Q: How can a nanobody hold on to a site that mixes greasy side chains, acidic groups and loop backbone? The target is a clan AA aspartic protease from Thermoprotei.

Target sequence: MAFHVGITFAEVEISGRRYRALVDTGFNGELVVSRRVAEEAGLRPFRTRERVLADGRVVKTGVAVAVVKINGEETEAFVEILDELPLDVLIGVYALERLGYVVDPRTGRLEKIGMYLI

Starting nanobody: QVQLVESGGGLVQAGGSLRLSCAASGRTFSTIAMGWFRQAPGKEREFVAAIYVISSRTYYADSVKGRFTISRDNAKNTVYLQMNSLKPEDTAVYYCAASNSIFRLTSSSYYNYWGQGTQVTVSS

The predicted pose of the binder on its target:
């Protein structure tokens, strides 16, 4: 059977507004949003952070805190604002790990890490 | 597990064109970007081009900008590199690679999966 390149998404609600977030397991952070999404969600940055873009340029992101729901689970999270983001919302490894998620390699779905003991 | 298979390499005269293909297969969820790198004998592997899987956003090394075009066909899980106006200095093994991040795509260390490479030789 032929397989294909797939992309994992999660549902994210930011300050009451719903988005589909791209899961980026190589991003060491929590959430990143475009400027448009930041404006829609009313985000207010309180500091900046440096990030390295796809092309190697170093840029600054504004950093806000927001109440978010990730697959229905509510938490406060850092949300970075990046004008050059080519999509609406990105979720990184720190948010996934903090909430106990992994990407299931068979299905591409976010799954809670479980442990089974007898 | 991603499997990447390159094709389309060969011998071509300077000024000519080649189109490289990279077919992706296997369980590749969380692959977000695809890229091309090249390595000439005795040199380090260098970035050529990258493209996001879900958008048309592309990135090019300065040495190939305006001559090379990266593109994708998601229905075939295939990424292409159209190489025009080829020069002898473009001679190298070209590698396809896949990344699970949208960041740092010019660094080979940020790619998780690699193809076996295809030889491109440009004669004067």
């Amino acid at each position: 059977m032929a397989f294909h390149v797939g992309i994992t998404f999660a549902e994210v609600e930011i300050s009451g507004r719903r988005y589909r977030a791209l899961v980026d397991t190589g991003f060491n952070g929590e959430l990143v949003v475009s400027r448009r999404v930041a404006e829609e969600a009313g985000l207010r940055p309180f500091r900046t952070r440096e990030r390295v873009l796809a092309d190697g340029r170093v840029v600054k992101t504004g950093v806000a805190v927001a109440v978010v729901k990730i697959n229905g689970e509510e938490t406060e999270a850092f949300v970075e604002i990046l004008d050059e983001l080519p999509l609406d919302v990105l979720i990184g490894v720190y948010a996934l790990e903090r909430l106990g998620y992994v990407v299931d390699p068979r299905t591409g779905r976010l799954e809670k890490i479980g442990m089974y003991l007898i | 597990q991603v499997q990447l298979v390159e094709s389309g390499g060969g011998l071509v005269q300077a000024g000519g064109s080649l189109r490289l293909s990279c077919a992706a297969s296997g369980r590749t969820f969380s692959t977000i970007a695809m890229g091309w790198f090249r390595q000439a004998p005795g040199k380090e592997r260098e970035f050529v081009a990258a493209i996001y899987v879900i958008s048309s956003r592309t990135y090019y090394a300065d040495s190939v900008k305006g001559r090379f075009t990266i593109s994708r066909d998601n229905a075939k899980n295939t990424v292409y590199l159209q190489m025009n106006s080829l020069k002898p200095e473009d001679t190298a093994v070209y590698y396809c690679a896949a990344s699970n991040s949208i960041f740092r795509l010019t660094s080979s260390s940020y790619y998780n999966y690699w193809g076996q490479g295809t030889q491109v030789t440009v004669s004067s």

A: It has to cover the hydrophobic surface while giving buried polar groups hydrogen-bond partners. Every structure and effect on binding here comes from a model, with no experiment behind it. Numbering runs sequentially along each chain, not by an antibody scheme. Each variant mutates the incumbent, the best nanobody so far. The starting design has no reliably predicted placement on the target.

Q: What does serine 101 to alanine, in CDR3, do?

A: It is computed to be unfavorable. A hydroxyl is removed, but neither version docks reliably, so contacts cannot explain the result.

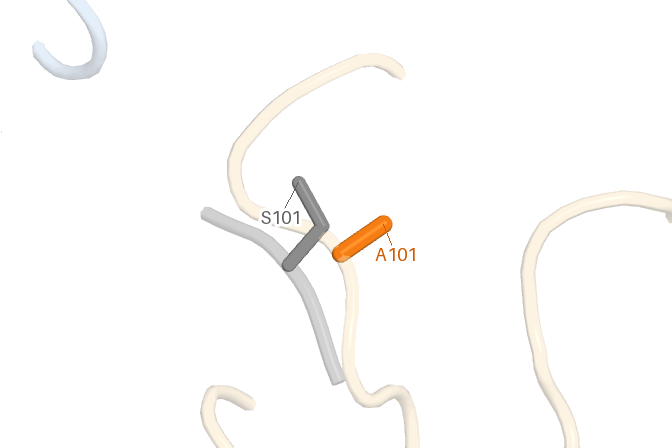
Serine 101 to alanine, with no target residue close enough to draw; close-ups show old side chains gray, new ones orange and target residues blue. Throughout, dashed lines are the polar contacts of just the one model drawn; a bond that most other predictions lack is treated as absent in the text.

Q: How about glycine 26 to asparagine in CDR1, with serine 101 to asparagine and phenylalanine 103 to proline in CDR3?

A: Together they give a predicted loss. Replacing glycine and introducing proline both restrict the backbone, but the placement remains uncertain and no single mutation can be blamed.

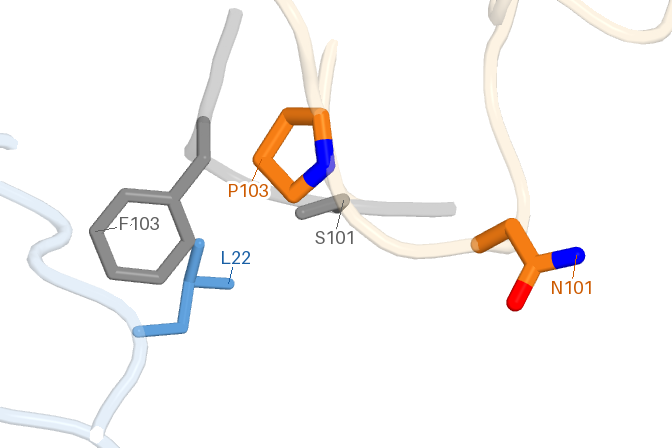
Phenylalanine 103 to proline and serine 101 to asparagine near target Leu22, with the old binder laid onto the new pose.

Q: And threonine 28 to proline with phenylalanine 29 to valine?

A: This CDR1 pair is computed to be unfavorable. The loop gains a rigid residue and gives up an aromatic ring, with no dependable interface to show which matters.

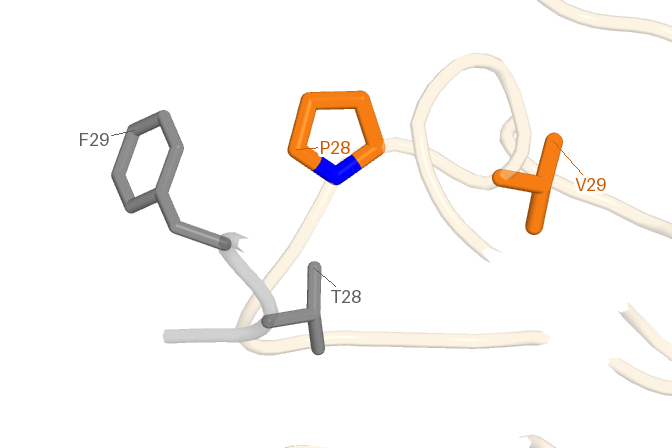
Phenylalanine 29 to valine and threonine 28 to proline, old binder laid onto the new pose, with no target residue in range.

Q: What comes of serine 109 to arginine?

A: The prediction is essentially unchanged. A positive charge here in CDR3 leaves the docking unresolved, and the incumbent stays.

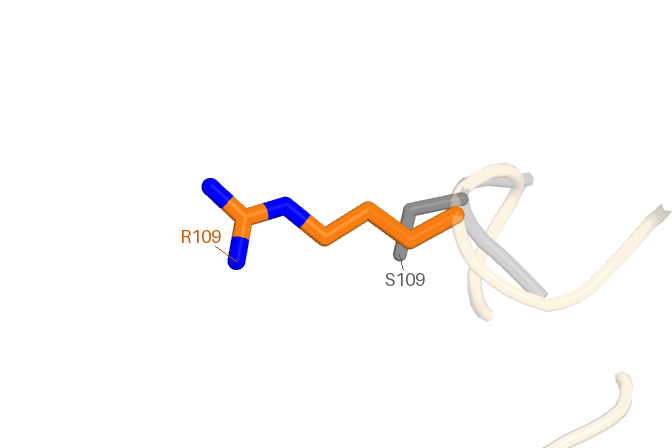
Serine 109 to arginine, with no target residue near enough to draw.

Q: What about threonine 31 to glutamine with arginine 104 to leucine?

A: That is a predicted loss. CDR1 gets a longer polar side chain and CDR3 loses a charge, but there are no trustworthy contacts to interpret.

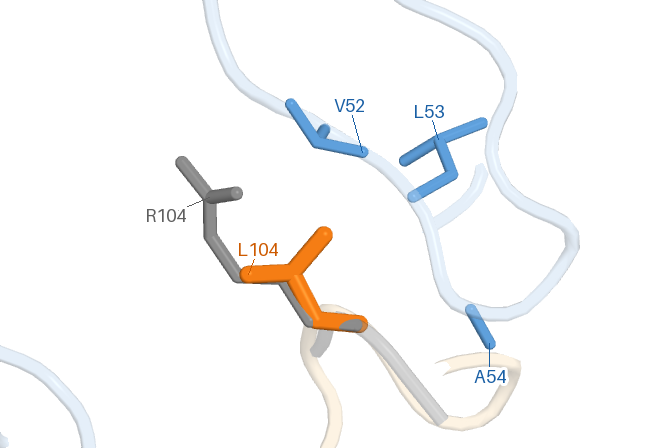
Arginine 104 to leucine beside target Val52, Leu53 and Ala54.

Q: And isoleucine 54 to leucine with asparagine 100 to aspartate?

A: The combination is computed to be unfavorable. It shifts a side-chain branch in CDR2 and adds an acid to CDR3; with the pose still undetermined, the cause is unclear.

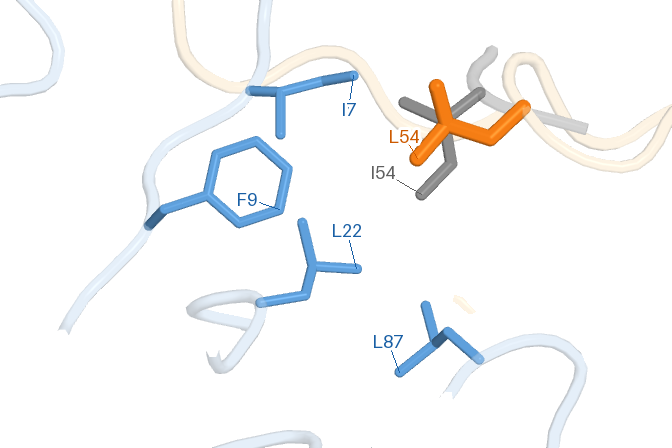
Isoleucine 54 to leucine among target Ile7, Phe9, Leu22 and Leu87.

Q: What does threonine 31 to isoleucine do?

A: It brings a predicted loss. Making this CDR1 position hydrophobic does not settle the nanobody on the target.

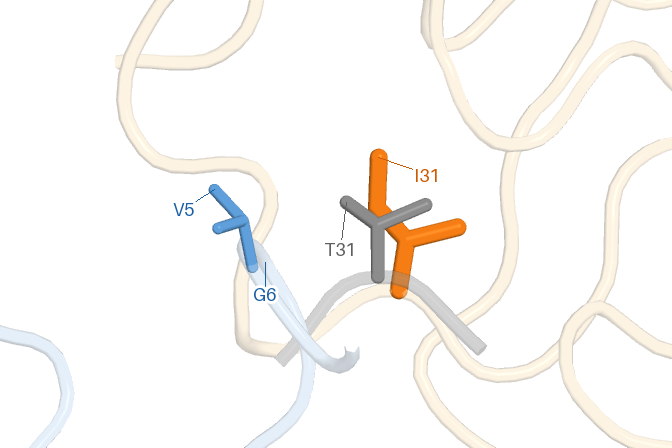
Threonine 31 to isoleucine next to target Val5 and Gly6.

Q: How about serine 101 to arginine with isoleucine 102 to asparagine?

A: These are computed to be unfavorable too. CDR3 becomes more polar, but the docking is too uncertain to support an explanation. The starting design remains the incumbent.

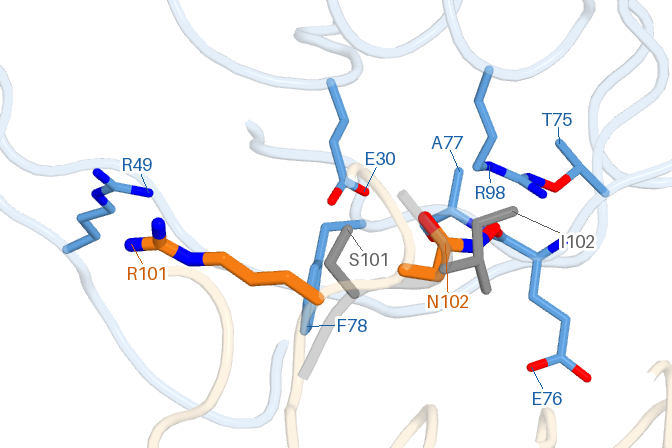
Isoleucine 102 to asparagine and serine 101 to arginine, old binder laid onto the new pose, with target residues including Glu30, Glu76 and Phe78.

Q: What about threonine 28 to asparagine, threonine 31 to isoleucine and isoleucine 54 to valine?

A: This variant is a predicted gain and becomes the incumbent. A credible pose now emerges. Binder Ile31 rests against target Val5, binder Val54 meets target Ile7 and Leu22, and binder Asn28 only grazes target Val5, Gly6 and Pro105.

Matching aliphatic surfaces may help. Yet Ile31 alone was unfavorable, so any benefit from it seems to depend on its companions, and the credit belongs to the set.

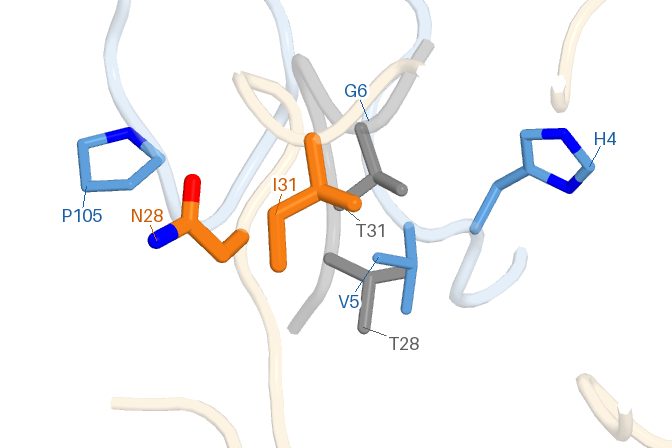
Threonine 28 to asparagine and threonine 31 to isoleucine by target His4, Val5, Gly6 and Pro105.

Q: What happens with isoleucine 102 to threonine?

A: The predicted loss is large. In the incumbent's CDR3, Ile102 lies against target Leu90 while its backbone hydrogen-bonds to target Asp24. With threonine, the whole pose becomes unreliable. Threonine keeps the branching but is smaller and polar, which suggests that the hydrophobic contact helps hold this loop in place.

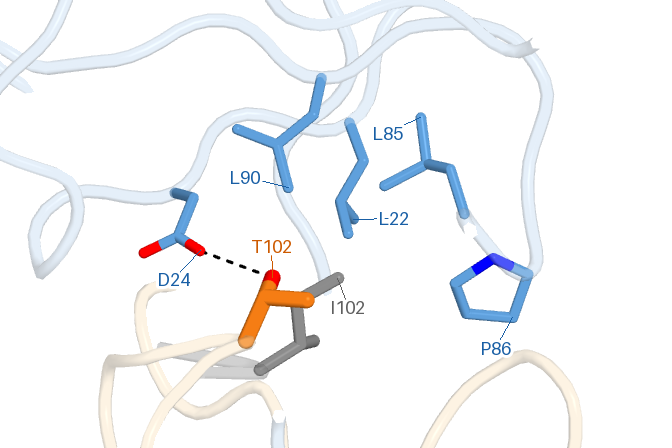
Isoleucine 102 to threonine amid target Leu22, Asp24, Leu85, Pro86 and Leu90.

Q: And isoleucine 32 to proline?

A: It is computed to be strongly favorable and is carried forward. In CDR1, Ile32 presses on target Leu22 and Asp24, whereas proline only brushes target Ile7 and Leu22.

Elsewhere, binder framework residues Val2 and Ala24 now meet target Val5, and binder Gly26 forms a backbone hydrogen bond with target His4. Binder Phe29, Asn77 and Asn100 lose their links to target Arg106, Phe3 and Thr25, respectively. Since proline itself touches so little, it probably acts by shaping CDR1 to fit the target's N-terminal segment.

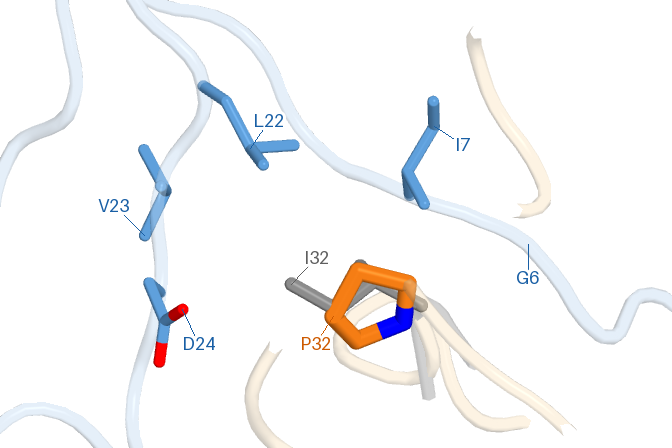
Isoleucine 32 to proline near target Ile7, Leu22 and Asp24.

Q: How do glycine 26 to alanine and phenylalanine 29 to tyrosine fare?

A: They are computed to be unfavorable. Binder Ala26 lacks glycine's backbone bond to target His4 and only skims Phe3 and His4.

Binder Phe29 nestles among target His4, Gly6, Pro105, Thr107 and Gly108, with its backbone hydrogen-bonded to Thr8. Tyrosine keeps the contacts with Pro105, Thr107 and Gly108 and adds Arg106, but loses the rest. Binder Asn100 regains its bond to target Thr25, while binder Ala24 and Ser30 part from target Val5 and Thr25, respectively. Either added group, methyl or hydroxyl, could be displacing CDR1.

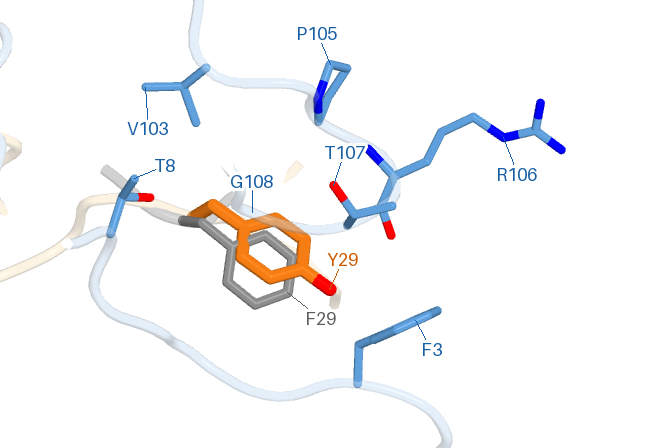
Phenylalanine 29 to tyrosine beside target Thr8, Pro105, Arg106, Thr107 and Gly108.

Q: What about phenylalanine 29 to glutamine, tyrosine 59 to tryptophan and isoleucine 102 to glutamate?

A: The result is a large predicted loss, and the nanobody no longer has a dependable placement. The variant removes the Phe29 ring, enlarges the CDR2 residue that leans on target Ala54 and Asp55, and puts an acid where Ile102 adjoins target Leu90 and Asp24. Charge repulsion is plausible, but the three effects cannot be separated.

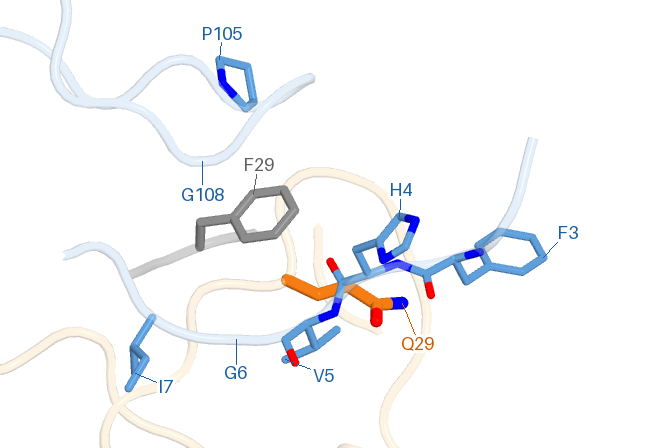
Phenylalanine 29 to glutamine, with the variant laid onto the earlier pose near target His4, Gly6, Pro105 and Gly108.

Q: And phenylalanine 29 to isoleucine?

A: It is computed to be strongly unfavorable. Isoleucine gives up the ring's contacts and the backbone bonds to target Thr8, making only glancing contact with target Val5 and Gly6. Binder Ser30 picks up hydrogen bonds to the backbone of target Thr8 and Val23, but binder Gly26 and Asn28 lose theirs to target His4 and Gly6, and binder Ala24 leaves target Val5.

Hydrophobicity alone seems insufficient here. The flat ring probably keeps CDR1 aligned with the target's backbone.

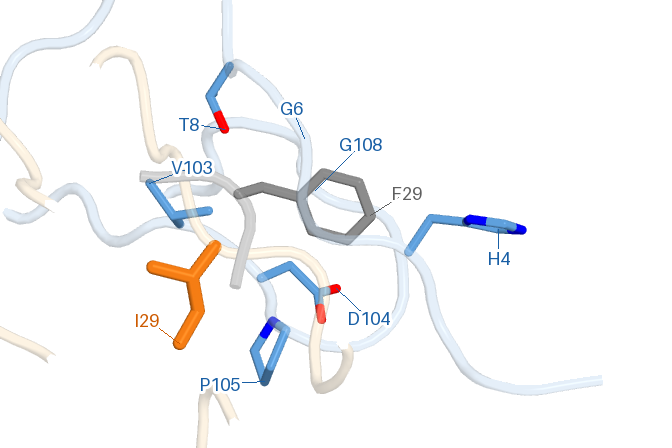
Phenylalanine 29 to isoleucine near target His4, Gly6, Thr8, Pro105 and Gly108.

Q: What do tyrosine 52 to methionine and serine 107 to aspartate do?

A: They yield a predicted gain and are kept. In CDR2, Tyr52 touches target Ala54 and Pro86; methionine keeps only Pro86, while binder Val54 newly reaches target Leu87. Binder position 107, in CDR3, makes no consistent target contact as either residue. A slimmer, flexible side chain may let CDR2 settle better, though neither mutation is tested alone.

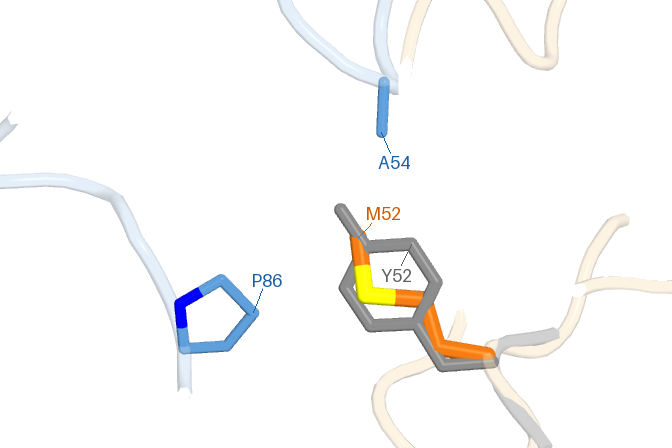
Tyrosine 52 to methionine by target Ala54 and Pro86.

Q: Which design comes out best overall?

A: This last incumbent, which carries Asn28, Ile31, Pro32, Met52, Val54 and Asp107. It shows a large predicted gain over the start and has a confidently modelled interface.

Final nanobody: QVQLVESGGGLVQAGGSLRLSCAASGRNFSIPAMGWFRQAPGKEREFVAAIMVVSSRTYYADSVKGRFTISRDNAKNTVYLQMNSLKPEDTAVYYCAASNSIFRLTDSSYYNYWGQGTQVTVSS

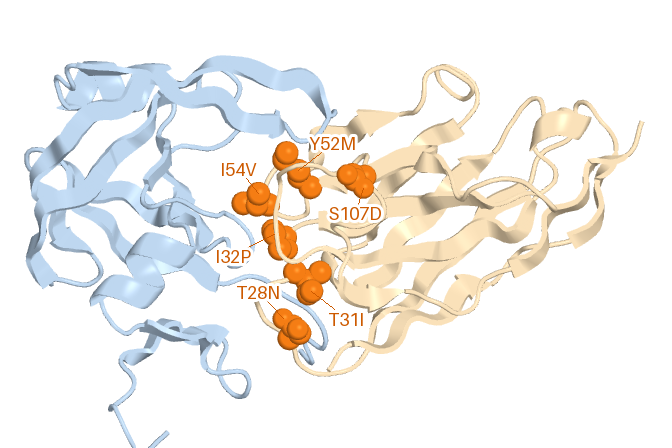
The whole final complex, target pale blue and binder pale orange, with side chains that differ from the start as orange spheres.

Q: What does this target want from a binder?

A: The predictions favor backbone pairing supported by well-fitted hydrophobic side chains. In CDR1, that means phenylalanine at 29 against target Pro105, Thr107 and Gly108, proline at 32, and backbone bonds from residues 28 to 31 to target His4, Gly6 and Thr8. Binder Ile31 joins the framework in covering target Val5.

CDR2 offers nonpolar side chains: Val53 and Val54 to target Ile7, Val54 also to Phe9 and Leu87, and Met52 to Pro86.

In CDR3, the predictions favor hydrophobic Ile102 against target Leu90. Beside it, binder Ser101 hydrogen-bonds to target Asp24, binder Phe103 covers target Phe27, Leu82 and Leu90, and binder residues 104 to 106 pair with the backbone of target Leu53 and Ala54. These neighbors are never varied within a reliable pose, so their preferences are less certain.

The predictions argue against polar residues at 102, replacing Phe29 even with another hydrophobic residue, and changes that pull CDR1 away from the target's backbone.